# Recognition of a DUF4253 domain by a helical minibinder

The target is a DUF4253 domain-containing protein from Actinomycetes: MTLRDDVVQMMRDRAAARVWLTTLASPTSDFDELAIAAGLAPLGRAWVSVDGGRAEHFLAGLLRVDLAYKSEVMPEHRAEWLASEFVRAFGRYDVRFATNSPDLPDRFPFGWTPATGLAFDAGLAVIGRHGAAIYWVGDED

The starting binder has 73 residues: SNERRYRLYRSMFDMYQDESGSLSLERQEQFLGDLKGIIEKRLEKDGRDNKKFRELLREVDEAYQEVKRRAAQ

Predicted complex (target, then binder):
């Protein structure tokens, strides 16, 4: 299962942020291994497991708004489409999602566990049957 | 600009003070720790002479330490 090139490019081009986007052709054993493969810090027990619907909502908010100022950086329909494509790329079964926050990034409060040295960061990790991916956004404000 | 950044951090703390009663102690601790970290990084990057940032940091840190004390009980 492969994430489409146009989706990857548009997610890499998400404005007003530094972006980490790594895809792997094999699953990792856990989310820490995936984060490390992407050049991010492992989160250990701070990973927040979420289902696909929550993962999609989290990622759509992450794409749509700036982490620091919450201003819109992408139209809502595009953010929702990209989030759907990303989450669906790994199938409906035997797929796990985790994020660095129990909150949604477009809402207050938004607390997080940092994976970067930047002032703000948040992201979503996915481990599926045949691959893995992680998308992370960082902002120095 | 640092004036814009100060307004942002101050507004985050103000919203926390208005809404924290609906948050668990764990969630309060996470938010305040994150905000404290942001202000500390800014002070190290832009110099310790910014009196407004130092004052805000003291307020945030005091709240953070109080939440940590309550969470430990």
């Amino acid at each position: 299962m492969t994430l489409r090139d146009d989706v990857v490019q548009m997610m890499r081009d998400r404005a007003a942020a530094r972006v980490w986007l790594t895809t792997l052709a094999s699953p990792t054993s856990d989310f820490d291994e995936l984060a490390i493969a992407a050049g991010l810090a492992p989160l250990g027990r701070a990973w927040v497991s979420v289902d696909g619907g929550r993962a999609e909502h989290f990622l759509a908010g992450l794409l749509r708004v700036d982490l620091a100022y919450k201003s819109e950086v992408m139209p809502e329909h595009r953010a929702e489409w990209l989030a759907s494509e990303f989450v669906r790329a790994f199938g409906r079964y035997d797929v796990r999602f985790a994020t660095n926050s129990p909150d949604l990034p477009d809402r207050f409060p938004f607390g997080w566990t940092p994976a970067t040295g930047l002032a703000f960061d948040a992201g979503l990790a996915v481990i599926g049957r045949h691959g893995a991916a992680i998308y992370w956004v960082g902002d120095e404000d | 600009s640092n004036e814009r950044r100060y307004r942002l951090y101050r507004s985050m703390f103000d919203m926390y003070q208005d809404e924290s009663g609906s948050l668990s102690l764990e969630r309060q601790e996470q938010f305040l720790g994150d905000l404290k970290g942001i202000i500390e990084k800014r002070l190290e990057k832009d110099g310790r002479d910014n009196k407004k940032f130092r004052e805000l940091l003291r307020e945030v840190d005091e709240a953070y330490q109080e939440v940590k004390r309550r969470a430990a009980q």

The target site is built mostly from loops: A68 and Y69, P102 and D103, the stretch from F108 to T113, G117 and L118, and the acidic pair E140 and D141. A119 and F120 lie in a strand. All structures and outcomes here are computed, and none has been tested by experiment. Each step applies substitutions to the best binder so far, the parent, and compares the variant with it.

## 1. E19R/L23F/I38A

These substitutions reverse a charge in the binder's first helix, enlarge a loop residue and shorten a side chain in the second helix. The starting design has no reliable placement on the target, so the old residues have no assignable partners. The variant is a poorer predicted binder and is set aside. Its placement is also uncertain, leaving no contacts to explain the difference.

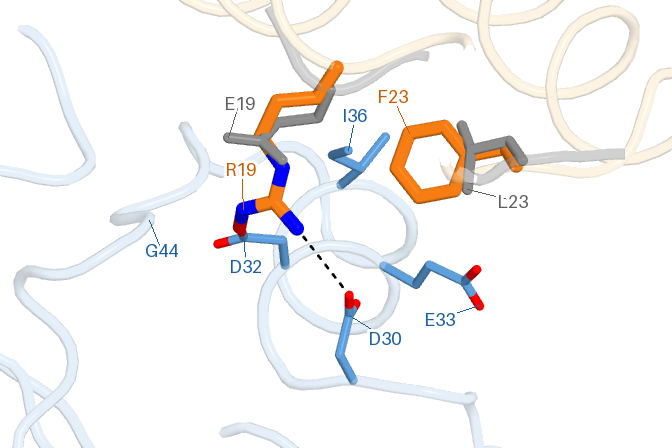
E19R and L23F near target D30, D32, E33 and I36, with the old binder overlaid on the new pose; old side chains are gray, new ones orange and target residues blue. Dashes in these pictures mark polar contacts in a single prediction; some don't hold up in repeat predictions, and the text doesn't count them.

## 2. E19Q/Q30L/K41R

Binder E19 loses its charge, Q30 becomes hydrophobic and K41 becomes arginine; none has a defined partner beforehand. The combination is predicted to improve binding greatly and becomes the parent.

A well-defined complex now appears. Q19 rests against target F110, L30 covers G111 and W112, and R41 hydrogen-bonds to the backbone of G117. Leucine plausibly suits this nonpolar surface better than glutamine, and both other changes make the binder more positive toward a site bearing several carboxylates. Their individual shares cannot be separated.

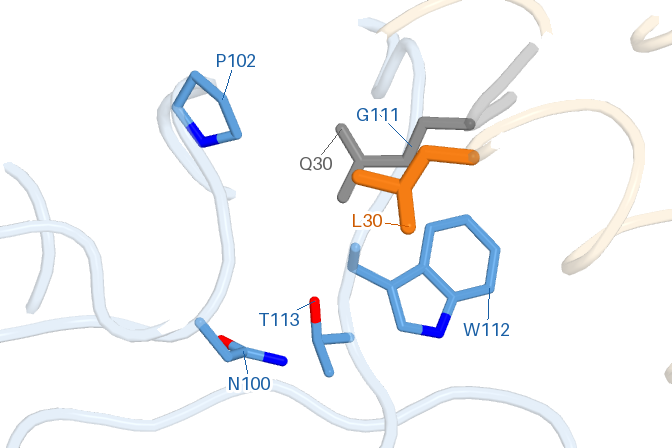
Q30L beside target P102, G111, W112 and T113.

## 3. R27K/L30M/R42D

All three positions lie in the binder's second helix. R27 touches target P102 and F110, bonds to the F110 backbone and forms a salt bridge with D103. L30 covers G111 and W112, while R42 pairs with D141 and bonds to the E140 backbone.

The variant is predicted to bind much more weakly, and the parent stands. No dependable pose survives. Aspartate at 42 would face two acidic residues, a likely source of repulsion, though the other changes may contribute.

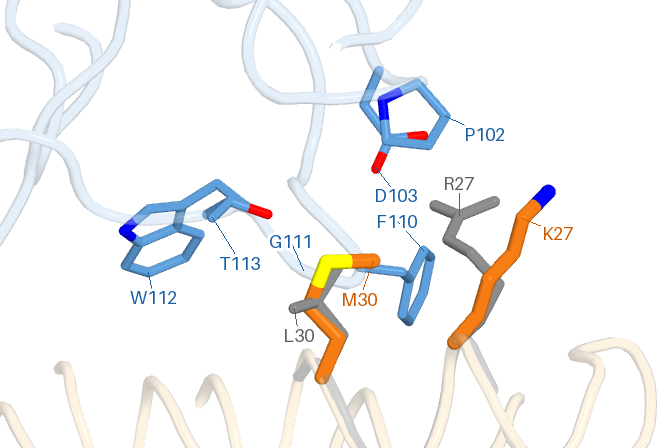
R27K and L30M, overlaid on the parent's pose, with target P102, D103, F110, G111 and W112.

## 4. R27Y/R42K

The binder arginines that pair with target D103 and D141 become tyrosine and lysine, respectively. This is predicted to be severely damaging and is not kept. The binder again lacks a clear placement. Tyrosine cannot form a salt bridge, and lysine, although positive, may fail to reproduce the spread of hydrogen bonds that a guanidinium group offers.

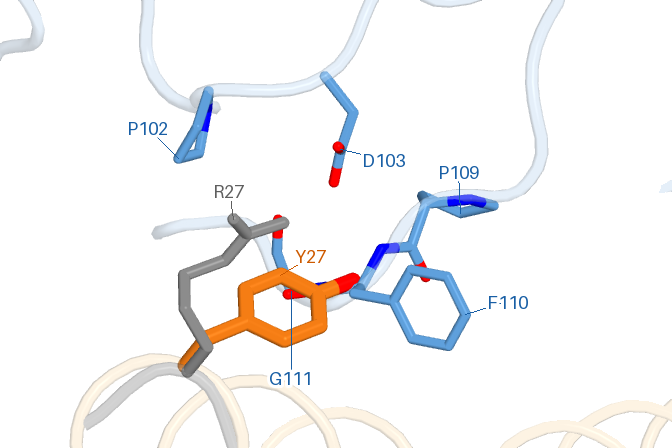
R27Y, overlaid on the parent's pose, among target P102, D103, P109 and F110.

## 5. R4V/R27F

Binder R4 lies against target Y69 from the first helix, and R27 links D103 with the F110 backbone. Replacing both with hydrophobic residues is predicted to impair binding sharply, so the parent remains. The pose becomes uncertain even with R42 intact. Phenylalanine can make neither polar bond of R27, a plausible cause, but R4V is not excluded.

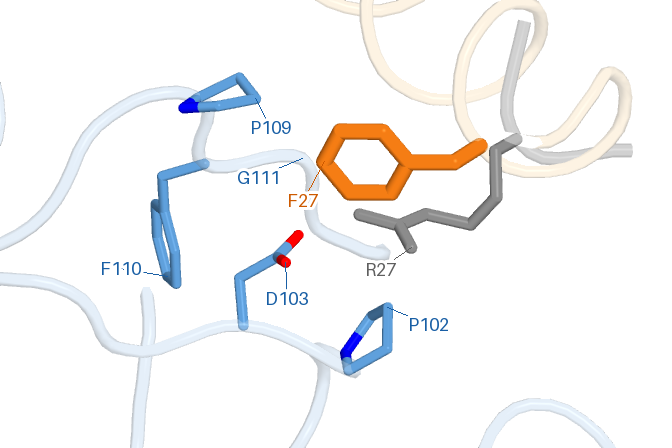
R27F near target P102, D103, P109 and F110.

## 6. R5F/D34V/R41V

Three charged binder residues become nonpolar. R5 forms a salt bridge and a backbone hydrogen bond with target D141, D34 touches W112 and bonds to its backbone, and R41 bonds to the G117 backbone.

The result is a far poorer predicted binder and is discarded. F5 and V34 still touch D141 and W112, but without the polar bonds, and V41 has no lasting partner. Nonpolar contact apparently does not compensate for those bonds.

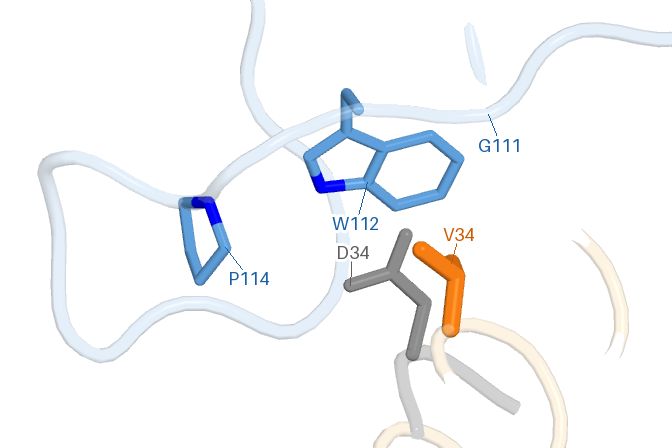
D34V with target G111, W112 and P114.

## 7. L23D/R41K

L23, in the binder's loop, leans on target F110, and R41 bonds to the G117 backbone. The substitutions are predicted to be tolerated, with no clear gain, and the parent is retained.

D23 only grazes P109, while K41 bonds to the backbones of both G117 and L118. Lysine seems an adequate long hydrogen-bond donor here, and the leucine at 23 appears dispensable in this parent.

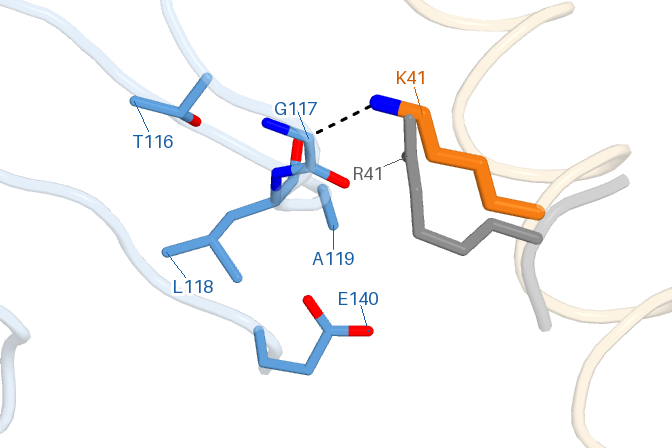
R41K near target G117, L118, A119 and E140.

## 8. M12L/F31Y/R42W

Binder M12 lies between target F108 and F120, F31 meets F108 and F110, and R42 engages E140 and D141. The variant is predicted to bind far more weakly and is dropped.

L12 reaches only F120, and W42 makes no steady contact. Y31 keeps both aromatic partners and adds P109. The lost salt bridge and the missing contact between position 12 and F108 are therefore the more evident liabilities.

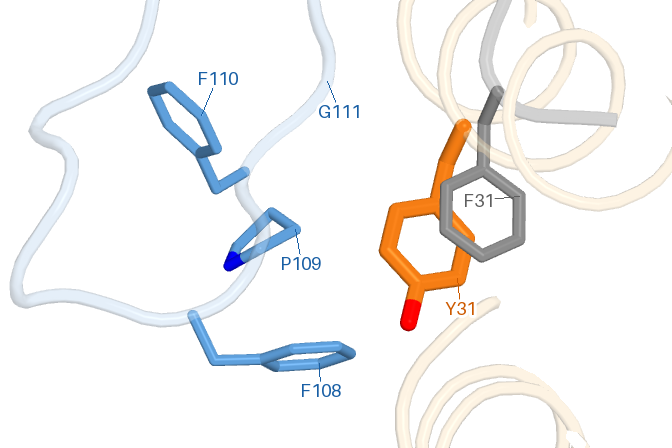
F31Y against target F108, P109, F110 and G111.

## 9. D34N/G37S/R54I

Binder D34 touches target W112 and bonds to its backbone. G37 in the second helix and R54 in the third have no regular partners on the target. The set is predicted to improve binding and is carried forward as the parent.

N34 preserves the interactions of aspartate, while S37 and I54 remain out of contact. Q19 and L23 shift from F110 to F108 and P109, and L30 gains P102, but the same shifts occur in steps 6 and 8, so they do not explain the gain. Removing a charge beside W112 may help, as may replacing a flexible helical glycine.

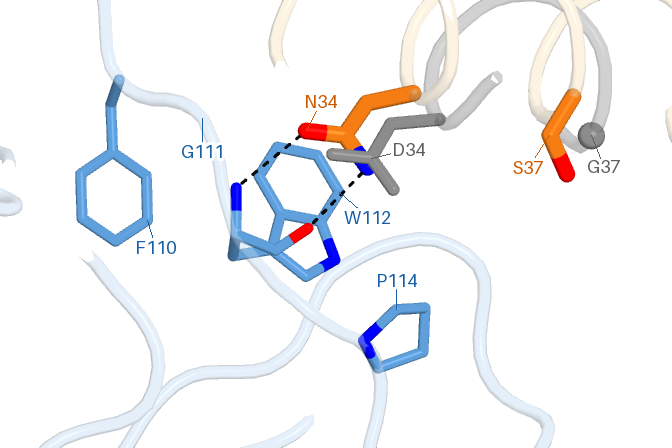
D34N and G37S near target F110, G111, W112 and P114.

## 10. Y16W/A71L

Binder Y16 just brushes target F108, and A71, in the third helix, makes no steady contact. Enlarging both leaves predicted binding essentially unchanged, and the parent stays. W16 is equally marginal and L71 finds no partner, so the added bulk seems to go unused.

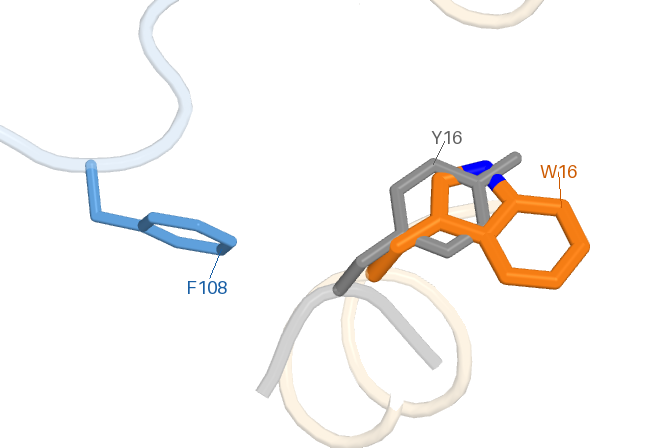
Y16W beside target F108.

## 11. M15A/L56V

Two binder side chains shrink: M15, which touches target F108, and L56, which sits in the third helix without a target partner. The pair is predicted to be advantageous and gives the new parent.

A15 still meets F108. One helical turn away, Q19 now hydrogen-bonds to the F108 backbone and rests on P109, and R5 gains side-chain contact with D141. A smaller residue at 15 may let the first helix settle closer, though an indirect effect of V56 remains possible.

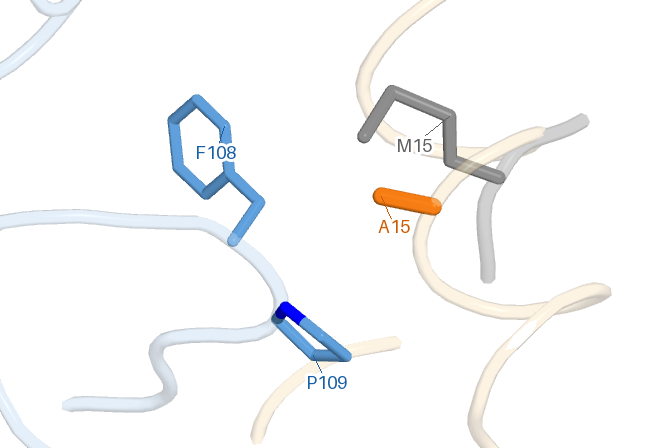
M15A next to target F108 and P109.

## 12. R4Y/L23F/I38T

In the parent, R4 touches target Y69, L23 touches P109, and I38 spans W112 and F120. These substitutions are predicted to impair binding heavily and are not adopted.

Y4 scarcely reaches Y69, and T38 loses W112. F23 adds contact with F108, but Q19 loses its hold on F108 and P109. Threonine is probably too small and polar to replace isoleucine, and the new ring at 23 may displace Q19.

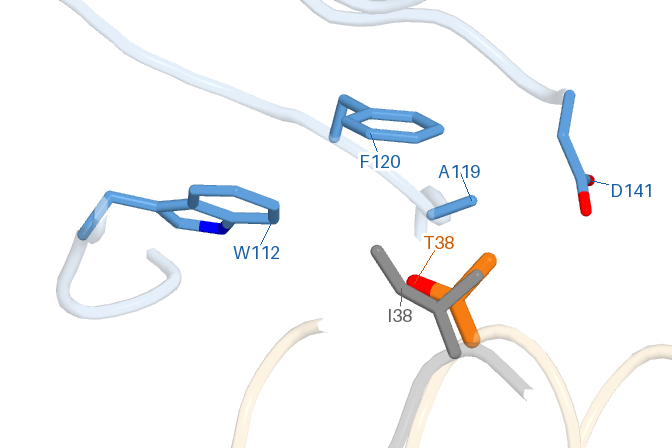
I38T among target W112, A119, F120 and D141.

## 13. L8A/F31K/I38Y

Three hydrophobic binder residues change: L8, against target A68 and Y69; F31, along F108 to G111; and I38, against W112 and F120. Predicted binding is far weaker, and the parent is kept. The variant has no trustworthy pose. Trimming one nonpolar contact, charging another and enlarging the third could each disrupt the fit.

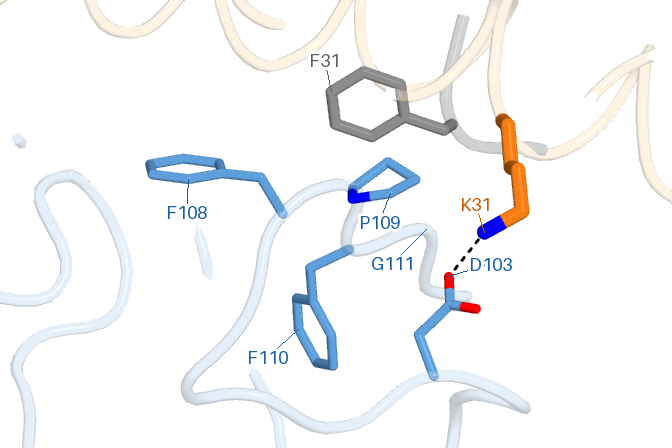
F31K with target D103 and F108 to G111.

## 14. R4A/N34L

Binder R4 rests on target Y69, and N34 both touches W112 and bonds to its backbone. The variant is a much poorer predicted binder and is set aside.

A4 hardly meets Y69. L34 touches G111, W112 and P114 but makes no hydrogen bond, and L23, L30 and F31 each lose a contact. Together with valine in step 6, this suggests that position 34 needs a polar group, although neither substitution is tested alone.

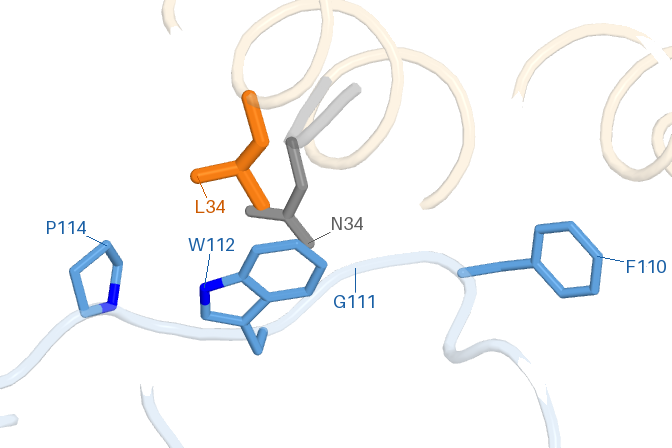
N34L beside target G111, W112 and P114.

## 15. A15F/Q19N

Binder A15 sits against target F108, while Q19 bonds to that residue's backbone and touches P109. Enlarging the first and shortening the second is predicted to be highly damaging, so the parent is unchanged.

F15 still touches F108, but N19 has no stable partner, M12 loses F108 and F120, and F31 loses F110. The large ring may wedge the helix away from the target, and asparagine may be too short to reach the backbone.

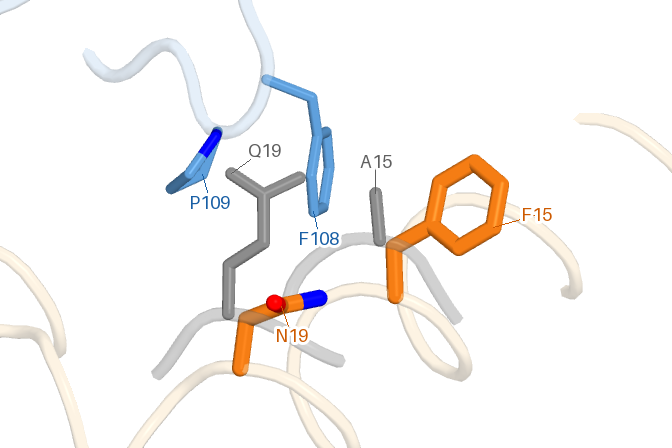
A15F and Q19N with target F108 and P109.

## 16. L8Q/F31Q/R41K

Binder L8 covers target A68 and Y69, and F31 lines F108 to G111. In this parent, R41 bonds to the G117 and L118 backbones, touches A119 and pairs with E140. The variant is predicted to bind much less tightly and is dropped.

Q8 gains a hydrogen bond to the A68 backbone and Q31 one to D103, but Q31 keeps only P109 of the former partners. K41 retains just the backbone bonds. Since lysine is tolerated in step 7, lost hydrophobic contact is the likelier cause, though R41 now has more to lose.

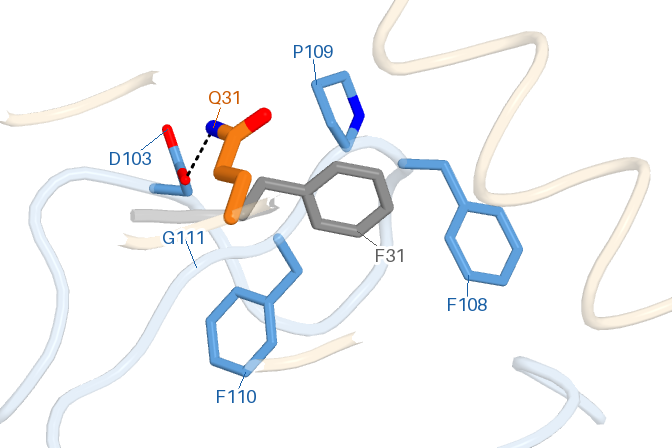
F31Q near target D103 and F108 to G111.

## 17. M12I/I38F

Binder M12 and I38 both touch target F120, with M12 also reaching F108 and I38 reaching W112. The substitutions are predicted to impair binding severely and are not retained.

The binder moves to another surface, where I12 meets target I36, G39, L40 and A41, and F38 meets D32, E33, I36 and P42. Both residues remain hydrophobic, which suggests that the original site also selects for shape.

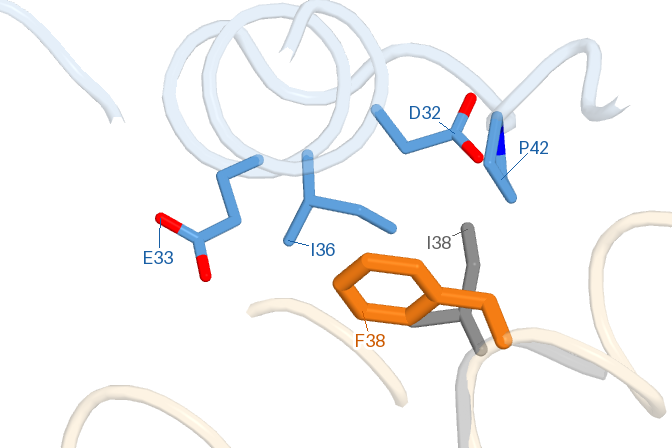
I38F near target D32, E33, I36 and P42, with the old binder overlaid on the new pose.

## 18. M12H/R27N

Binder M12 bridges target F108 and F120, while R27 touches P102 and pairs with D103. The variant is a poorer predicted binder, and the parent holds.

H12 keeps both aromatic partners and bonds to the A68 backbone. N27 keeps P102 and hydrogen-bonds to D103, which may be why the loss is milder than in the other variants at 27. Still, the salt bridge is gone, L30 loses W112, and F31 loses F108 and F110.

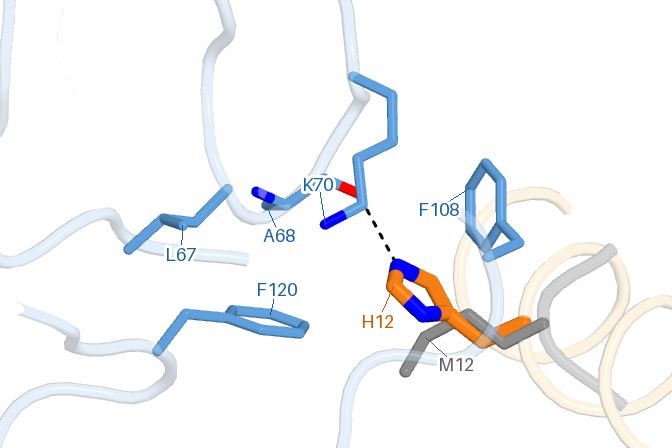
M12H among target A68, F108 and F120.

## 19. R5Y/M12T/R27I

Binder R5 bonds to the backbone of target D141, M12 lies between F108 and F120, and R27 pairs with D103. Replacing all three is predicted to weaken binding greatly, and the variant is discarded. Its placement is unresolved, plausibly because it gives up a central nonpolar contact along with both arginines.

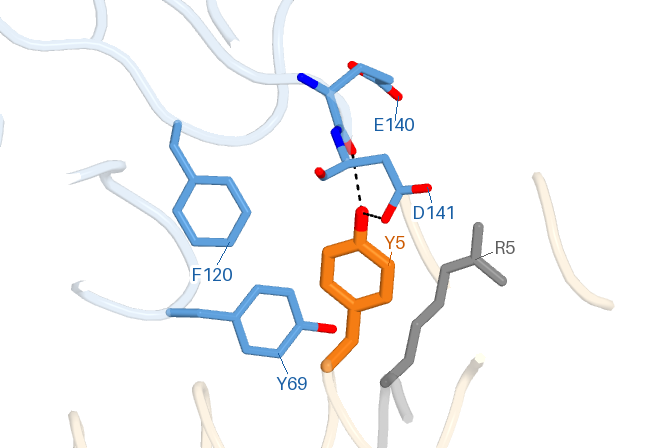
R5Y near target Y69, F120, E140 and D141.

## What the target asks of a binder

The best design is the parent from step 11: SNERRYRLYRSMFDAYQDQSGSLSLERQELFLGNLKSIIERRLEKDGRDNKKFIEVLREVDEAYQEVKRRAAQ

It carries E19Q/Q30L/K41R, D34N/G37S/R54I and M15A/L56V. It has a confidently modelled interface and is predicted to bind far more tightly than the starting design.

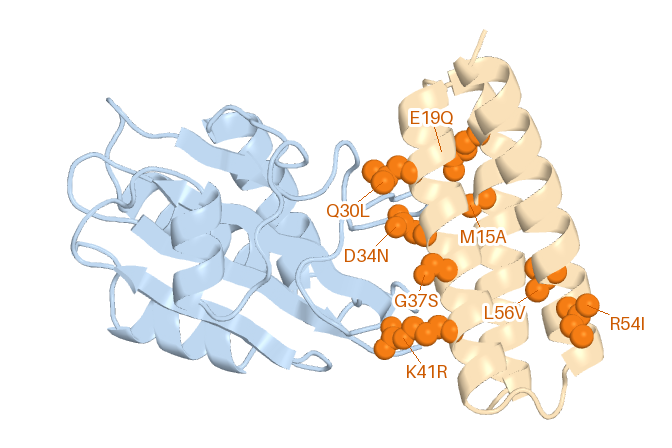
The final complex, with the target pale blue, the binder pale orange and side chains that differ from the start as orange spheres.

The predictions favor a closely fitted hydrophobic centre on the binder's first two helices: L8 against target A68 and Y69, M12 between F108 and F120, L30 over P102, G111 and W112, F31 along F108 to G111, and I38 between W112 and F120. Small A15 suits the approach to F108, and R4 and L23 cover Y69 and P109 at the margins.

Around this centre they favor polar side chains that reach the target's backbone: Q19 to F108, N34 to W112, R41 to G117 and L118, and R5 to D141. Positive residues meet the carboxylates, with R27 at D103, R41 and K45 at E140, and R42 at D141, which Y9 also hydrogen-bonds.

Because substitutions come in groups, the case for any one residue is an inference. The predictions nonetheless argue against replacing R27 or R42, making 34 or 41 nonpolar, placing lysine or glutamine at 31, adding bulk at 15, and reshaping 12 or 38.